The starting design was an antibody Fv set against a putative endonuclease from Alphaproteobacteria. Its third heavy-chain loop, CDR-H3, lay beside a target helix and strand, while the light chain reached an acidic stretch near the target's C-terminus. All structures and binding changes described here were predicted by computation, and none was observed experimentally.

Target sequence: MGTHRTFIATYIMASGRNGTIYTGSTSNLESRVWKHKTRAFPGFTDENDCDQLVWFERHTWVTDAIKRERRLKKWMRDWKLALIEAHNPEWRDLAADWFPENDLDWTPPPEED

Starting design: VH: QVQLQESGPGLVKPSETLSLTCTVSGFSVSYISIHWVRQAPGKGLEWLGVINDSEEEEYNTPFTSRLTISVDTSKNQFSLKLSSVTAADTAVYYCARQFNRKLDHWGQGTLVTVSS VL: EIVLTQSPDFQSVTPKEKVTITCRASQSLDNNLHWYQQKPDQSPKLLIKHTSELRSGIPSRFSGSGSGTDFTLTINSLEAEDAATYYCQQSSNGRTTFGQGTKLEIK

Folding the sequences together gives this model.
């Protein structure tokens, strides 16, 4: 990834294939996905169970990502599943290769609010 | 350079409380979940519980009455207390970091022997 | 609670043999089943993640497969250094379980 520091996106995380999903937006998707993968918040909200990136849409402006997120959160589940499956029918983790496994001192760049 | 290190007494008397600390060095404990796992001599791995940086916790069912797991994020430390110990609690105790629901980094473990 | 049952508990094996270890889950696990190797007097080491993905640095003689409730760890052409105990693991709803372990010894 060339300029991961400014990875503005709307995204959907999942707990697994056809599982619990969580919709969000961020100024840096790599940092946000790292946080999802390192936090286990047992017995909590859908956000806490979802550690696989199954869909995202890059934006130039964070306000566009937020507007898209707001619209997606109003969608029915079946519409979000169709959105995911249009280009990721197998629910692959799109971030599977983003983080070094053998290097605990890797840290993502900070997010902006 | 990033390490998980368990520490505590090597010997604990029956009926007393076993106390252990897992110290995290090389990174902050923000956005982290730490599991405690033990292994009695010659036996398999037994999951004890998990806690995250927001102090949300889960315990393995047999331990819910005796086990307390805690975190002090300002000290990069996780703690385990197991009360009313018996010889059956003799084990190597590990802390391990979670990433993507797997335990990708483990401490080297600390042996705790429960004996008179 | 999800129970993981491994088979066999113990196996004495000859170098160069193919070895198969199974893990059966009491409930369906998507691909969220992981394998660990533990050599004597060492901490467990993550070997295979998400059913079939080898961790970086793990020899290609190791492979994993399965889905649903039935999962398999395979060692093609066993080497002496593979003498260890192997565990499967899952985490769901904040709870983690391990299989009881499979000990491999070399003859």
């Amino acid at each position: 990834m060339g300029t991961h520091r400014t990875f503005i996106a709307t995204y959907i995380m999942a707990s697994g294939r056809n599982g619990t999903i969580y919709t969000g937006s961020t100024s840096n998707l790599e940092s946000r996905v790292w946080k999802h993968k390192t936090r286990a918040f047992p017995g909590f909200t859908d956000e806490n169970d979802c550690d696989q990136l199954v869909w995202f849409e890059r934006h130039t402006w964070v306000t566009d990502a937020i507007k898209r997120e707001r619209r997606l959160k109003k969608w029915m589940r079946d519409w979000k599943l169709a959105l995911i499956e249009a280009h990721n029918p197998e629910w692959r983790d799109l971030a599977a290769d983003w983080f070094p496994e053998n290097d605990l001192d890797w840290t993502p760049p900070p997010e902006e609010d | 350079q990033v390490q998980l290190q368990e520490s505590g007494p090597g010997l604990v008397k029956p009926s007393e409380t076993l106390s252990l600390t897992c110290t995290v060095s090389g990174f902050s404990v923000s956005y982290i979940s730490i599991h405690w796992v033990r292994q009695a001599p010659g036996k398999g791995l037994e999951w004890l519980g998990v806690i995250n940086d927001s102090e949300e916790e889960e315990y393995n069912t047999p331990f819910t009455s005796r086990l307390t797991i805690s975190v002090d994020t300002s000290k990069n430390q996780f703690s385990l207390k197991l009360s009313s110990v018996t010889a059956a609690d003799t084990a190597v105790y590990y802390c391990a970091r979670q990433f993507n629901r797997k335990l990708d980094h483990w401490g080297q473990g600390t042996l705790v022997t429960v004996s008179s | 609670e999800i129970v993981l049952t491994q088979s066999p508990d113990f196996q004495s094996v000859t170098p160069k043999e193919k070895v198969t270890i199974t893990c059966r889950a009491s409930q369906s696990l998507d691909n969220n089943l992981h394998w660990y190797q533990q050599k004597p007097d060492q901490s467990p080491k993550l070997l295979i993640k998400h059913t079939s993905e080898l961790r970086s640095g793990i020899p290609s003689r190791f492979s994993g497969s399965g889905s649903g409730t039935d999962f398999t760890l395979t060692i093609n052409s066993l080497e002496a250094e593979d003498a260890a105990t192997y565990y499967c693991q899952q985490s769901s709803n904040g709870r983690t379980t391990f299989g009881q372990g499979t000990k491999l010894e070399i003859k």

Numbering runs sequentially along each chain. H: and L: mark the binder's heavy and light chains, and unprefixed residues belong to the target. Each variant was made from, and compared with, the best design so far, called the baseline.

The first variant combined H:Phe99 to Asn with L:Lys49 to Tyr. The phenylalanine had nestled among Trp34, Lys37, Thr38 and the target's own Phe99, and the lysine had formed a salt bridge with Glu101. As the model saw it, the pair was a large loss for binding. No reliable pose emerged, but giving up both aromatic packing and a charge pair was a plausible cause.

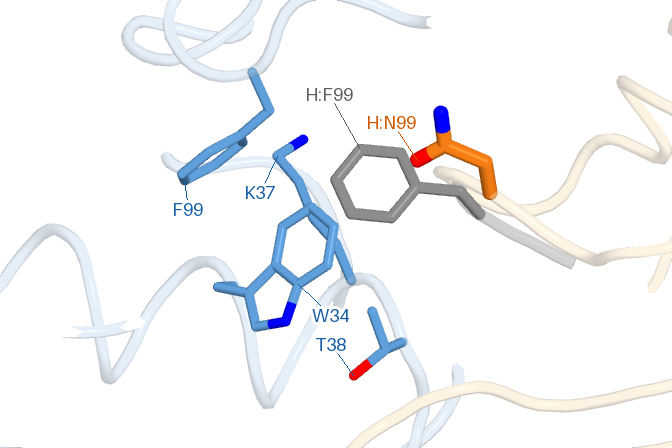
H:Phe99 to Asn beside Trp34, Lys37, Thr38 and Phe99, with the old side chain gray, the new one orange and target residues blue. The close-ups each come from a single predicted structure, whose polar contacts are dashed; the description keeps to bonds found in a majority of the models.

Next came H:Ser54 to Arg, H:Arg101 to Gly and L:Ser56 to Gly. H:Ser54 had no lasting contact, H:Arg101 paired with Asp51 and hydrogen-bonded to the backbone of Ser15 and Asp49, and L:Ser56 bonded to Glu101 and Asn102. Checked in silico, the set looked like a severe downgrade. Its placement was uncertain, though glycine could replace none of the arginine's side-chain bonds.

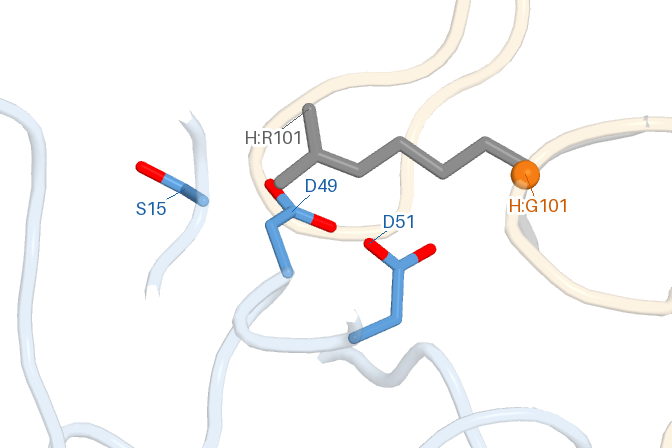
H:Arg101 to Gly, with Ser15, Asp49 and Asp51.

H:Ser33 to Phe, H:Phe99 to Tyr and L:Asn32 to Leu were tried together. The serine had bonded to the Ala40 backbone, the phenylalanine lay against the Trp34 helix, and the asparagine grazed Ser15 and Gln52. This variant was predicted to bind the target far worse. It could not be placed with confidence, so crowding by the larger side chains remained a guess.

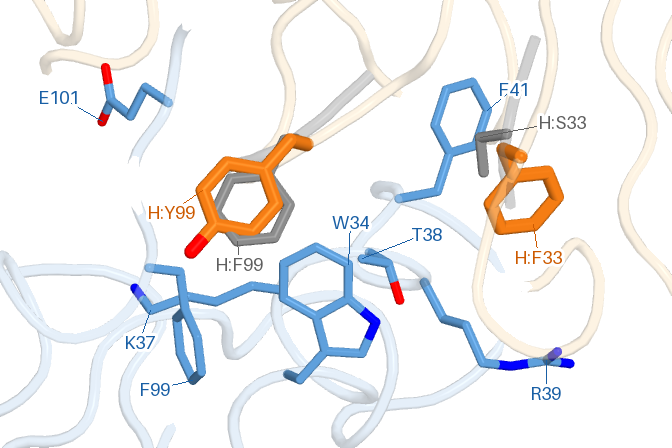
H:Phe99 to Tyr and H:Ser33 to Phe, with Trp34, Thr38, Arg39 and Phe41.

H:Ser33 to Lys was paired with L:Gly94 to Gln, replacing the serine at Ala40 and a glycine that brushed Pro42. The computed strength of binding shrank sharply. The pose was unresolved, and either long side chain may have lacked room.

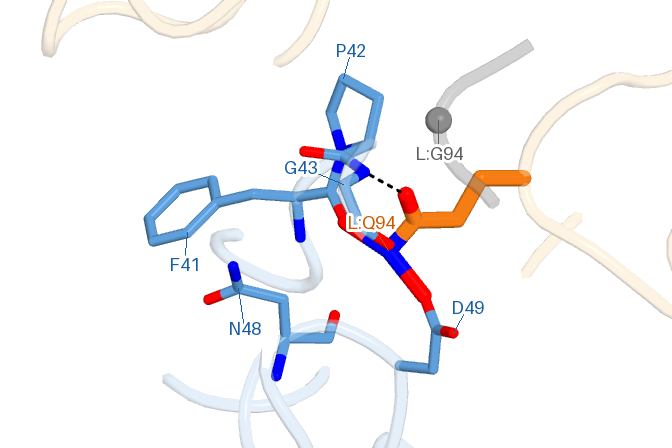
L:Gly94 to Gln, with Phe41, Pro42 and Gly43.

Another variant carried H:Tyr31 to Asn, H:Ile32 to Leu and H:Asn100 to Trp. The tyrosine had rested on Lys35 and Arg39, the isoleucine skimmed Thr38 and Arg39, and the asparagine held Lys37 through backbone and side-chain hydrogen bonds. No appreciable effect on affinity was expected, and the baseline stayed. H:Asn31 met Trp34 and Lys35 and preserved a backbone bond to Thr38. H:Trp100 kept the backbone bond to Lys37 and spread over Asp51, Gln52 and Asp93, so new packing may have offset what was lost.

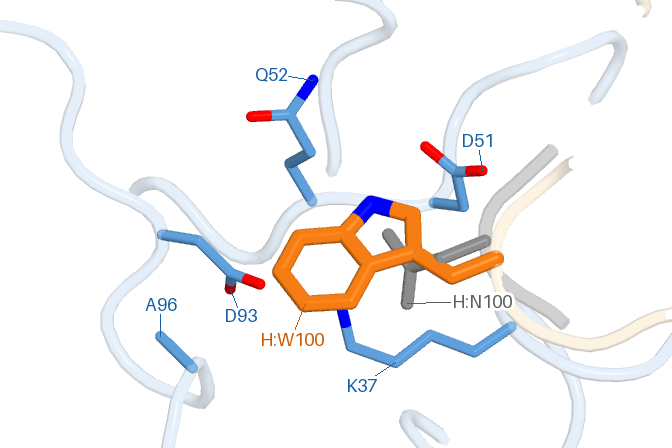
H:Asn100 to Trp, with Lys37, Asp51, Gln52 and Asp93.

H:Asp53 to Arg and H:Phe99 to Trp altered a salt bridge to Arg39 and the ring beside Trp34. The predicted affinity declined. The pose shifted, with H:Arg53 bonding to the Ala40 backbone and H:Trp99 keeping the old ring's partners. New CDR-H2 contacts with Gly43 and Phe44 apparently did not make up for the reversed charge, the larger ring, or both.

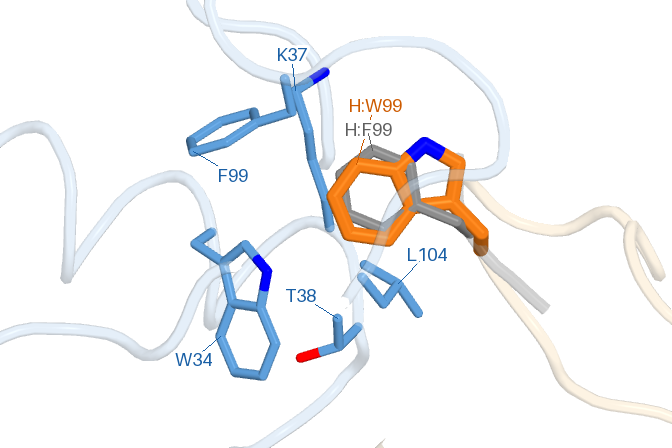
H:Phe99 to Trp, with Trp34, Lys37, Thr38 and Phe99.

H:Tyr31 to Arg, H:Ser33 to Arg and L:Ser56 to Pro followed. The tyrosine had lain on Lys35 and Arg39, H:Ser33 bonded to Ala40, and the L:Ser56 backbone bonded to Glu101. In the model's view, this was a heavy loss for binding. No dependable pose was found, but the arginines brought positive charge toward a basic patch, and proline has no backbone NH to donate.

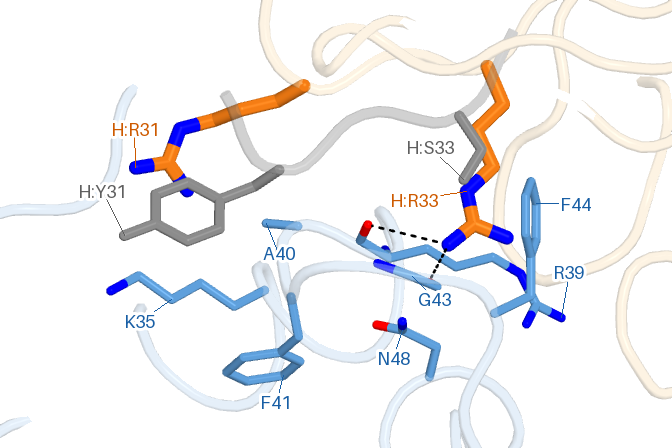
H:Ser33 to Arg and H:Tyr31 to Arg, with Lys35, Arg39 and Ala40.

H:Val50 to Leu and H:Asn100 to Tyr changed a valine at the edge of Pro42 and the asparagine holding Lys37. In silico, the pair looked like a downgrade. The new contacts were uncertain, and bulk at H:100 was a poor explanation by itself, since tryptophan had been tolerated in other company.

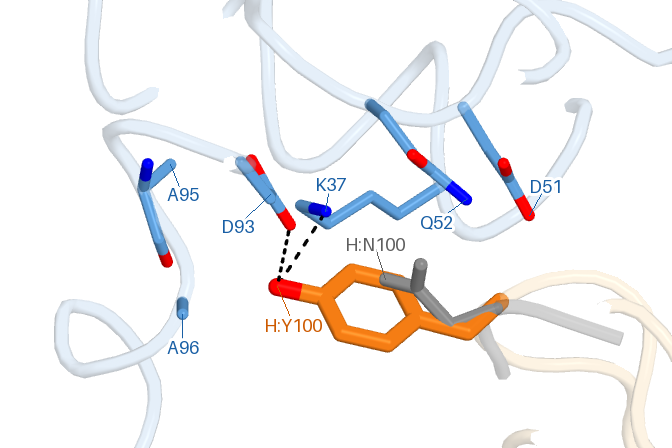
H:Asn100 to Tyr, with Lys37, Asp51, Gln52 and Ala95.

H:Asn100 to Tyr, again at the Lys37 contact, was then joined by H:Glu56 to Val, whose glutamate had leaned on Phe41. The variant was predicted to bind much worse, and its pose was unclear. Suspicion fell on the tyrosine shared with the preceding variant, although it was never tested alone.

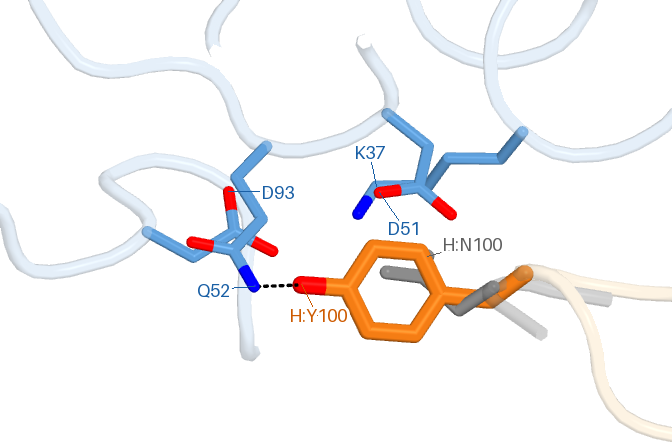
H:Asn100 to Tyr, with Lys37, Asp51, Gln52 and Asp93.

H:Glu56 to Val was also combined with H:Asn100 to Gln, changing the same contacts with Phe41 and Lys37. The modelled strength of binding grew, and both swaps entered the baseline. In a shifted pose, H:Val56 lay against Pro42, while H:Gln100 kept the backbone bond to Lys37 and reached Asp51. H:Tyr31 traded Arg39 for Pro108, H:Asp53 lost its salt bridge, and H:Arg97 left Leu104. A nonpolar valine plausibly suited the proline ring, but the credit could not be divided.

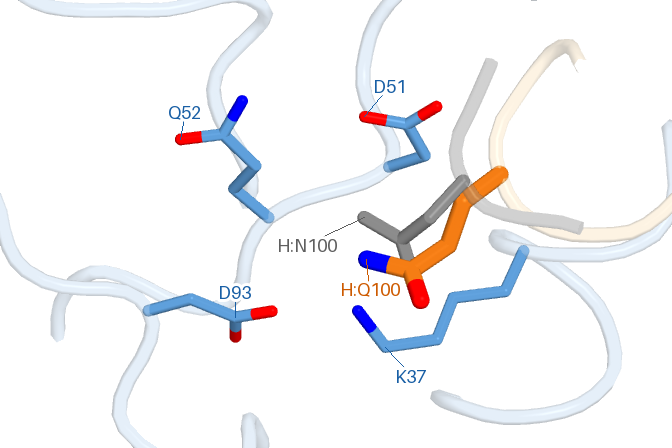
H:Asn100 to Gln, with Lys37, Asp51, Gln52 and Asp93.

On this baseline came H:Ser33 to Arg and H:Arg101 to Asn. The serine now bonded to the backbone of Thr38 and Arg39, and the arginine engaged Ser15, Asp49 and Asp51. The expected effect on affinity was strongly detrimental. No trustworthy pose resulted; asparagine lacked the reach and charge for the Asp51 salt bridge, and H:33 may again have been overfilled.

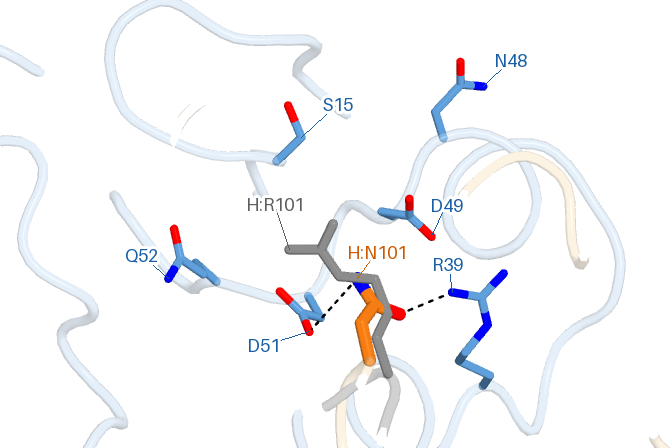
H:Arg101 to Asn, with Ser15, Asp49 and Asp51.

H:Val50 to Tyr and H:Tyr59 to Lys replaced residues with no persistent target contact. The predicted affinity held steady, and neither swap was kept. H:Tyr50 lay against Arg39 and hydrogen-bonded to it, while H:Lys59 found no partner. The contacts did not explain why the added interactions brought no gain.

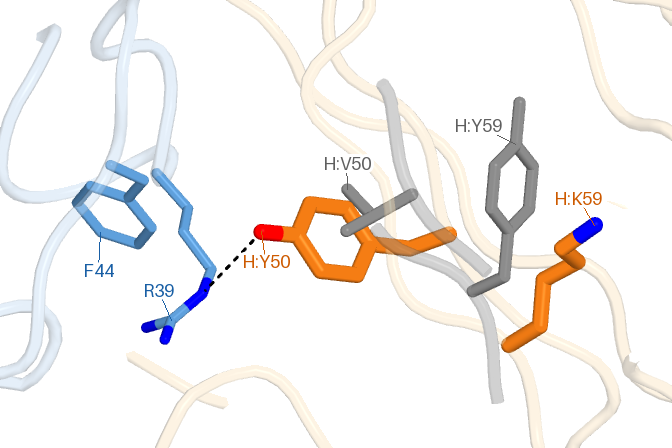
H:Val50 to Tyr and H:Tyr59 to Lys, with Arg39 and Phe44.

H:Phe99 to Asp and H:Gln100 to Trp changed the ring beside Trp34 and its neighbour on Lys37 and Asp51. As the model judged it, this was a major loss for binding. The geometry was in doubt, but a carboxylate would probably be costly to bury among the target's aromatic rings.

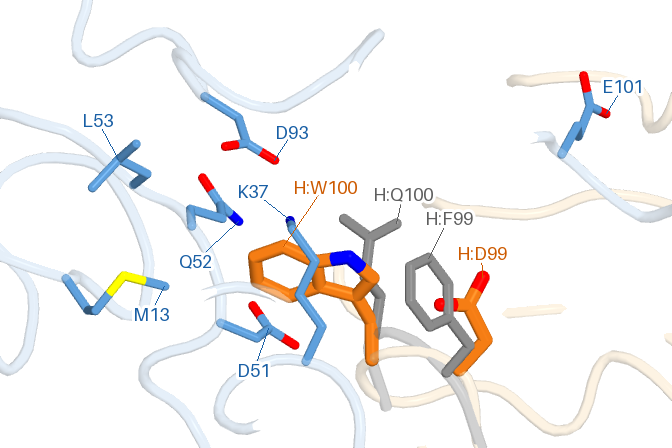
H:Gln100 to Trp and H:Phe99 to Asp, laid onto the baseline pose, with Lys37, Asp51 and Gln52.

H:Gln100 to Asn, H:Asp104 to Asn and L:Asn93 to Gly came next. The glutamine had touched Lys37 and Asp51, the aspartate had no regular partner, and L:Asn93 bonded to Asp46 and Asp49. Checked in silico, the set looked like an upgrade, and it became the baseline. The pose moved again: H:Asn100 hydrogen-bonded to Lys37 and Gln52, H:Asn104 brushed Glu101 and Asp103, and L:Gly93 retained the backbone bond to Asp49. H:Phe27 gained Trp34 and Leu104, and H:Arg97 bonded to Thr38. Removing a negative charge near the acidic stretch may have helped, though no swap was isolated.

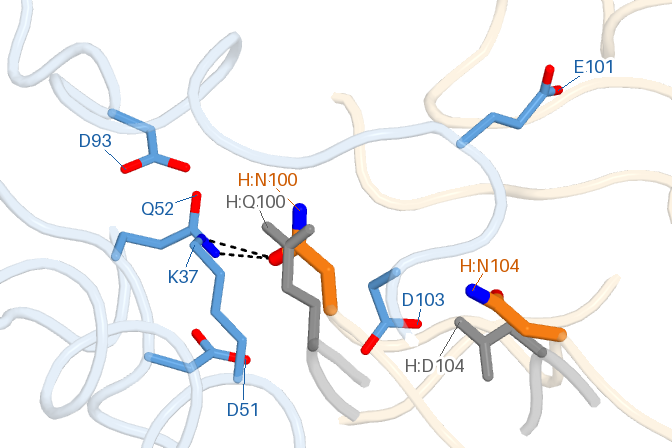
H:Gln100 to Asn and H:Asp104 to Asn, with Lys37, Gln52, Glu101 and Asp103.

H:Phe99 to Val was paired with L:Gly94 to His. The ring now touched Asp103 as well as its earlier partners, and the glycine just reached Arg39 and Asp49. The variant was predicted to bind far worse, with no convincing pose. Valine may have been too small to replace the ring, or histidine too large for the glycine's place.

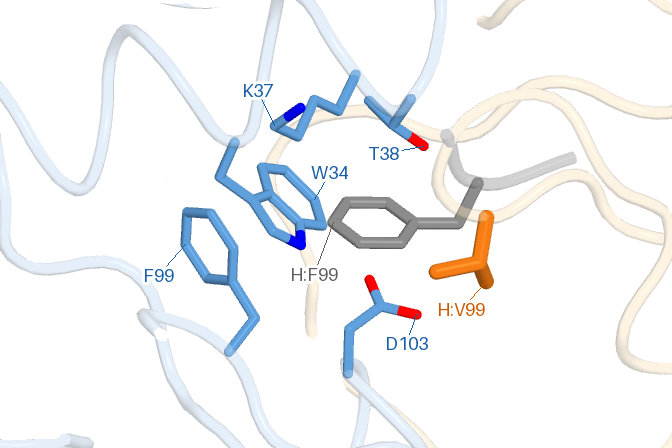
H:Phe99 to Val, laid onto the baseline pose, with Trp34, Phe99 and Asp103.

H:Asn52 to Tyr and L:Gly94 to Leu replaced that same glycine and an asparagine bonded to Asp46 and the Arg39 backbone. The computed strength of binding shrank greatly. H:Tyr52 settled on Phe41, and L:Leu94 grazed Phe41 and Pro42. The shifted pose restored the H:Asp53 salt bridge but pulled H:Tyr31 off Trp34, Lys35 and Thr38, suggesting that the added bulk was accommodated at the expense of the helix contacts.

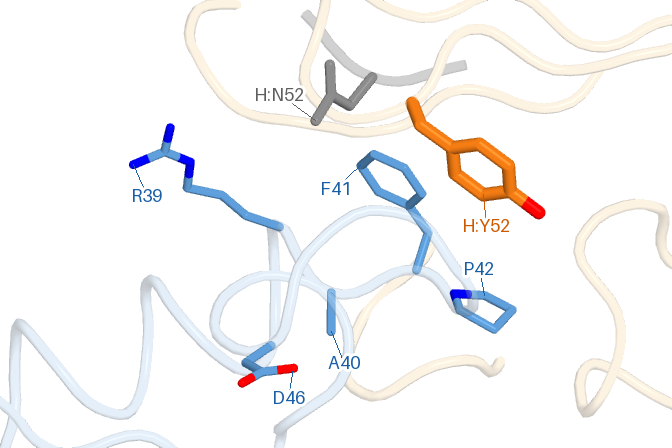
H:Asn52 to Tyr, with Arg39, Phe41 and Asp46.

H:Asn100 to Ile came with L:Asp30 to Gly and L:Arg55 to Glu. The asparagine had bonded to Lys37 and Gln52, the aspartate had no stable contact, and the arginine rested on Glu101. The expected effect on affinity was severely detrimental. The variant could not be reliably positioned; lost side-chain hydrogen bonds and repulsion from Glu101 were both reasonable suspects.

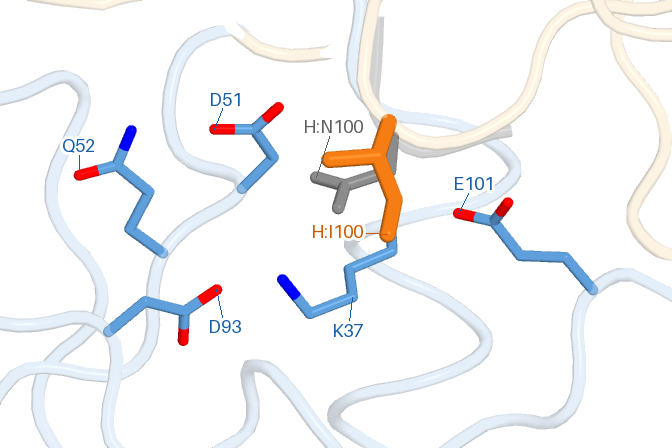
H:Asn100 to Ile, with Lys37, Gln52 and Glu101.

H:Asn100 to Gly and H:Arg101 to Lys altered the neighbours that held Lys37 and Asp51, respectively. The predicted affinity declined. Glycine kept only the backbone bond to Lys37, while lysine formed salt bridges with Asp49 and Asp51 but lost the bond to Ser15. Preserving the charge apparently did not compensate for the missing hydrogen bonds or a more flexible loop.

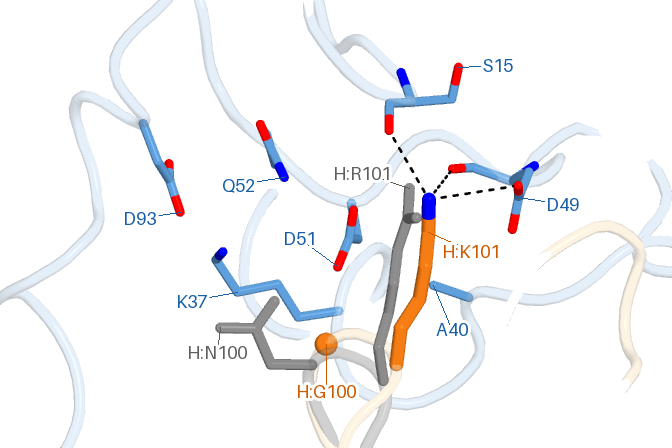
H:Arg101 to Lys and H:Asn100 to Gly, with Ser15, Lys37, Asp49 and Asp51.

The best design overall carried H:Glu56 to Val, H:Asp104 to Asn and L:Asn93 to Gly, with H:100 back at its original asparagine. It was predicted to bind far better than the start, and its interface was modelled with moderate confidence.

Final design: VH: QVQLQESGPGLVKPSETLSLTCTVSGFSVSYISIHWVRQAPGKGLEWLGVINDSEVEEYNTPFTSRLTISVDTSKNQFSLKLSSVTAADTAVYYCARQFNRKLNHWGQGTLVTVSS VL: EIVLTQSPDFQSVTPKEKVTITCRASQSLDNNLHWYQQKPDQSPKLLIKHTSELRSGIPSRFSGSGSGTDFTLTINSLEAEDAATYYCQQSSGGRTTFGQGTKLEIK

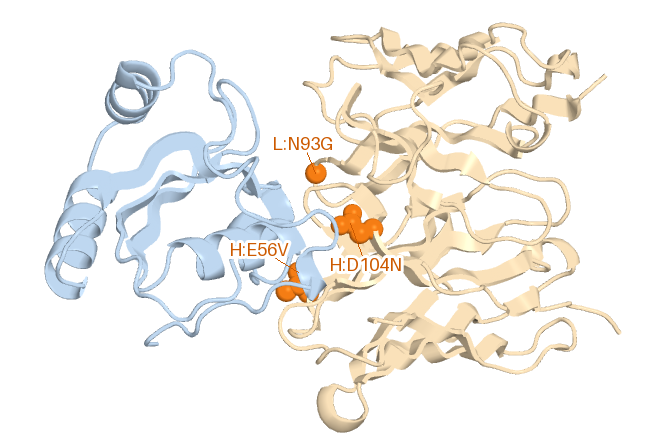
The whole final complex, with the target pale blue, the binder pale orange and side chains that differ from the start as orange spheres.

The predictions favored an interface built around CDR-H3, although swaps always came in groups and each preference was therefore an inference. H:99 was best served by phenylalanine against Trp34, Lys37, Thr38 and Phe99; every variant replacing it fared worse, even with another aromatic ring. H:101 suited arginine, which could both pair with Asp51 and bond to the Ser15 and Asp49 backbone. H:100 was more permissive, but the leading designs used an amide side chain there and kept the backbone bond to Lys37.

Around that core, the predictions favored keeping H:31 on the Trp34 helix, small hydrogen-bonding residues at H:33 and H:52, and glycine at L:94. They also favored neutral residues over acids at H:56 and H:104, and basic ones at L:49 and L:55 beside Glu101. The changes to avoid were bulk facing the loop from Arg39 to Pro42, new negative charge beside the acidic stretch, and loss of the CDR-H3 phenyl ring or its Asp51-paired arginine.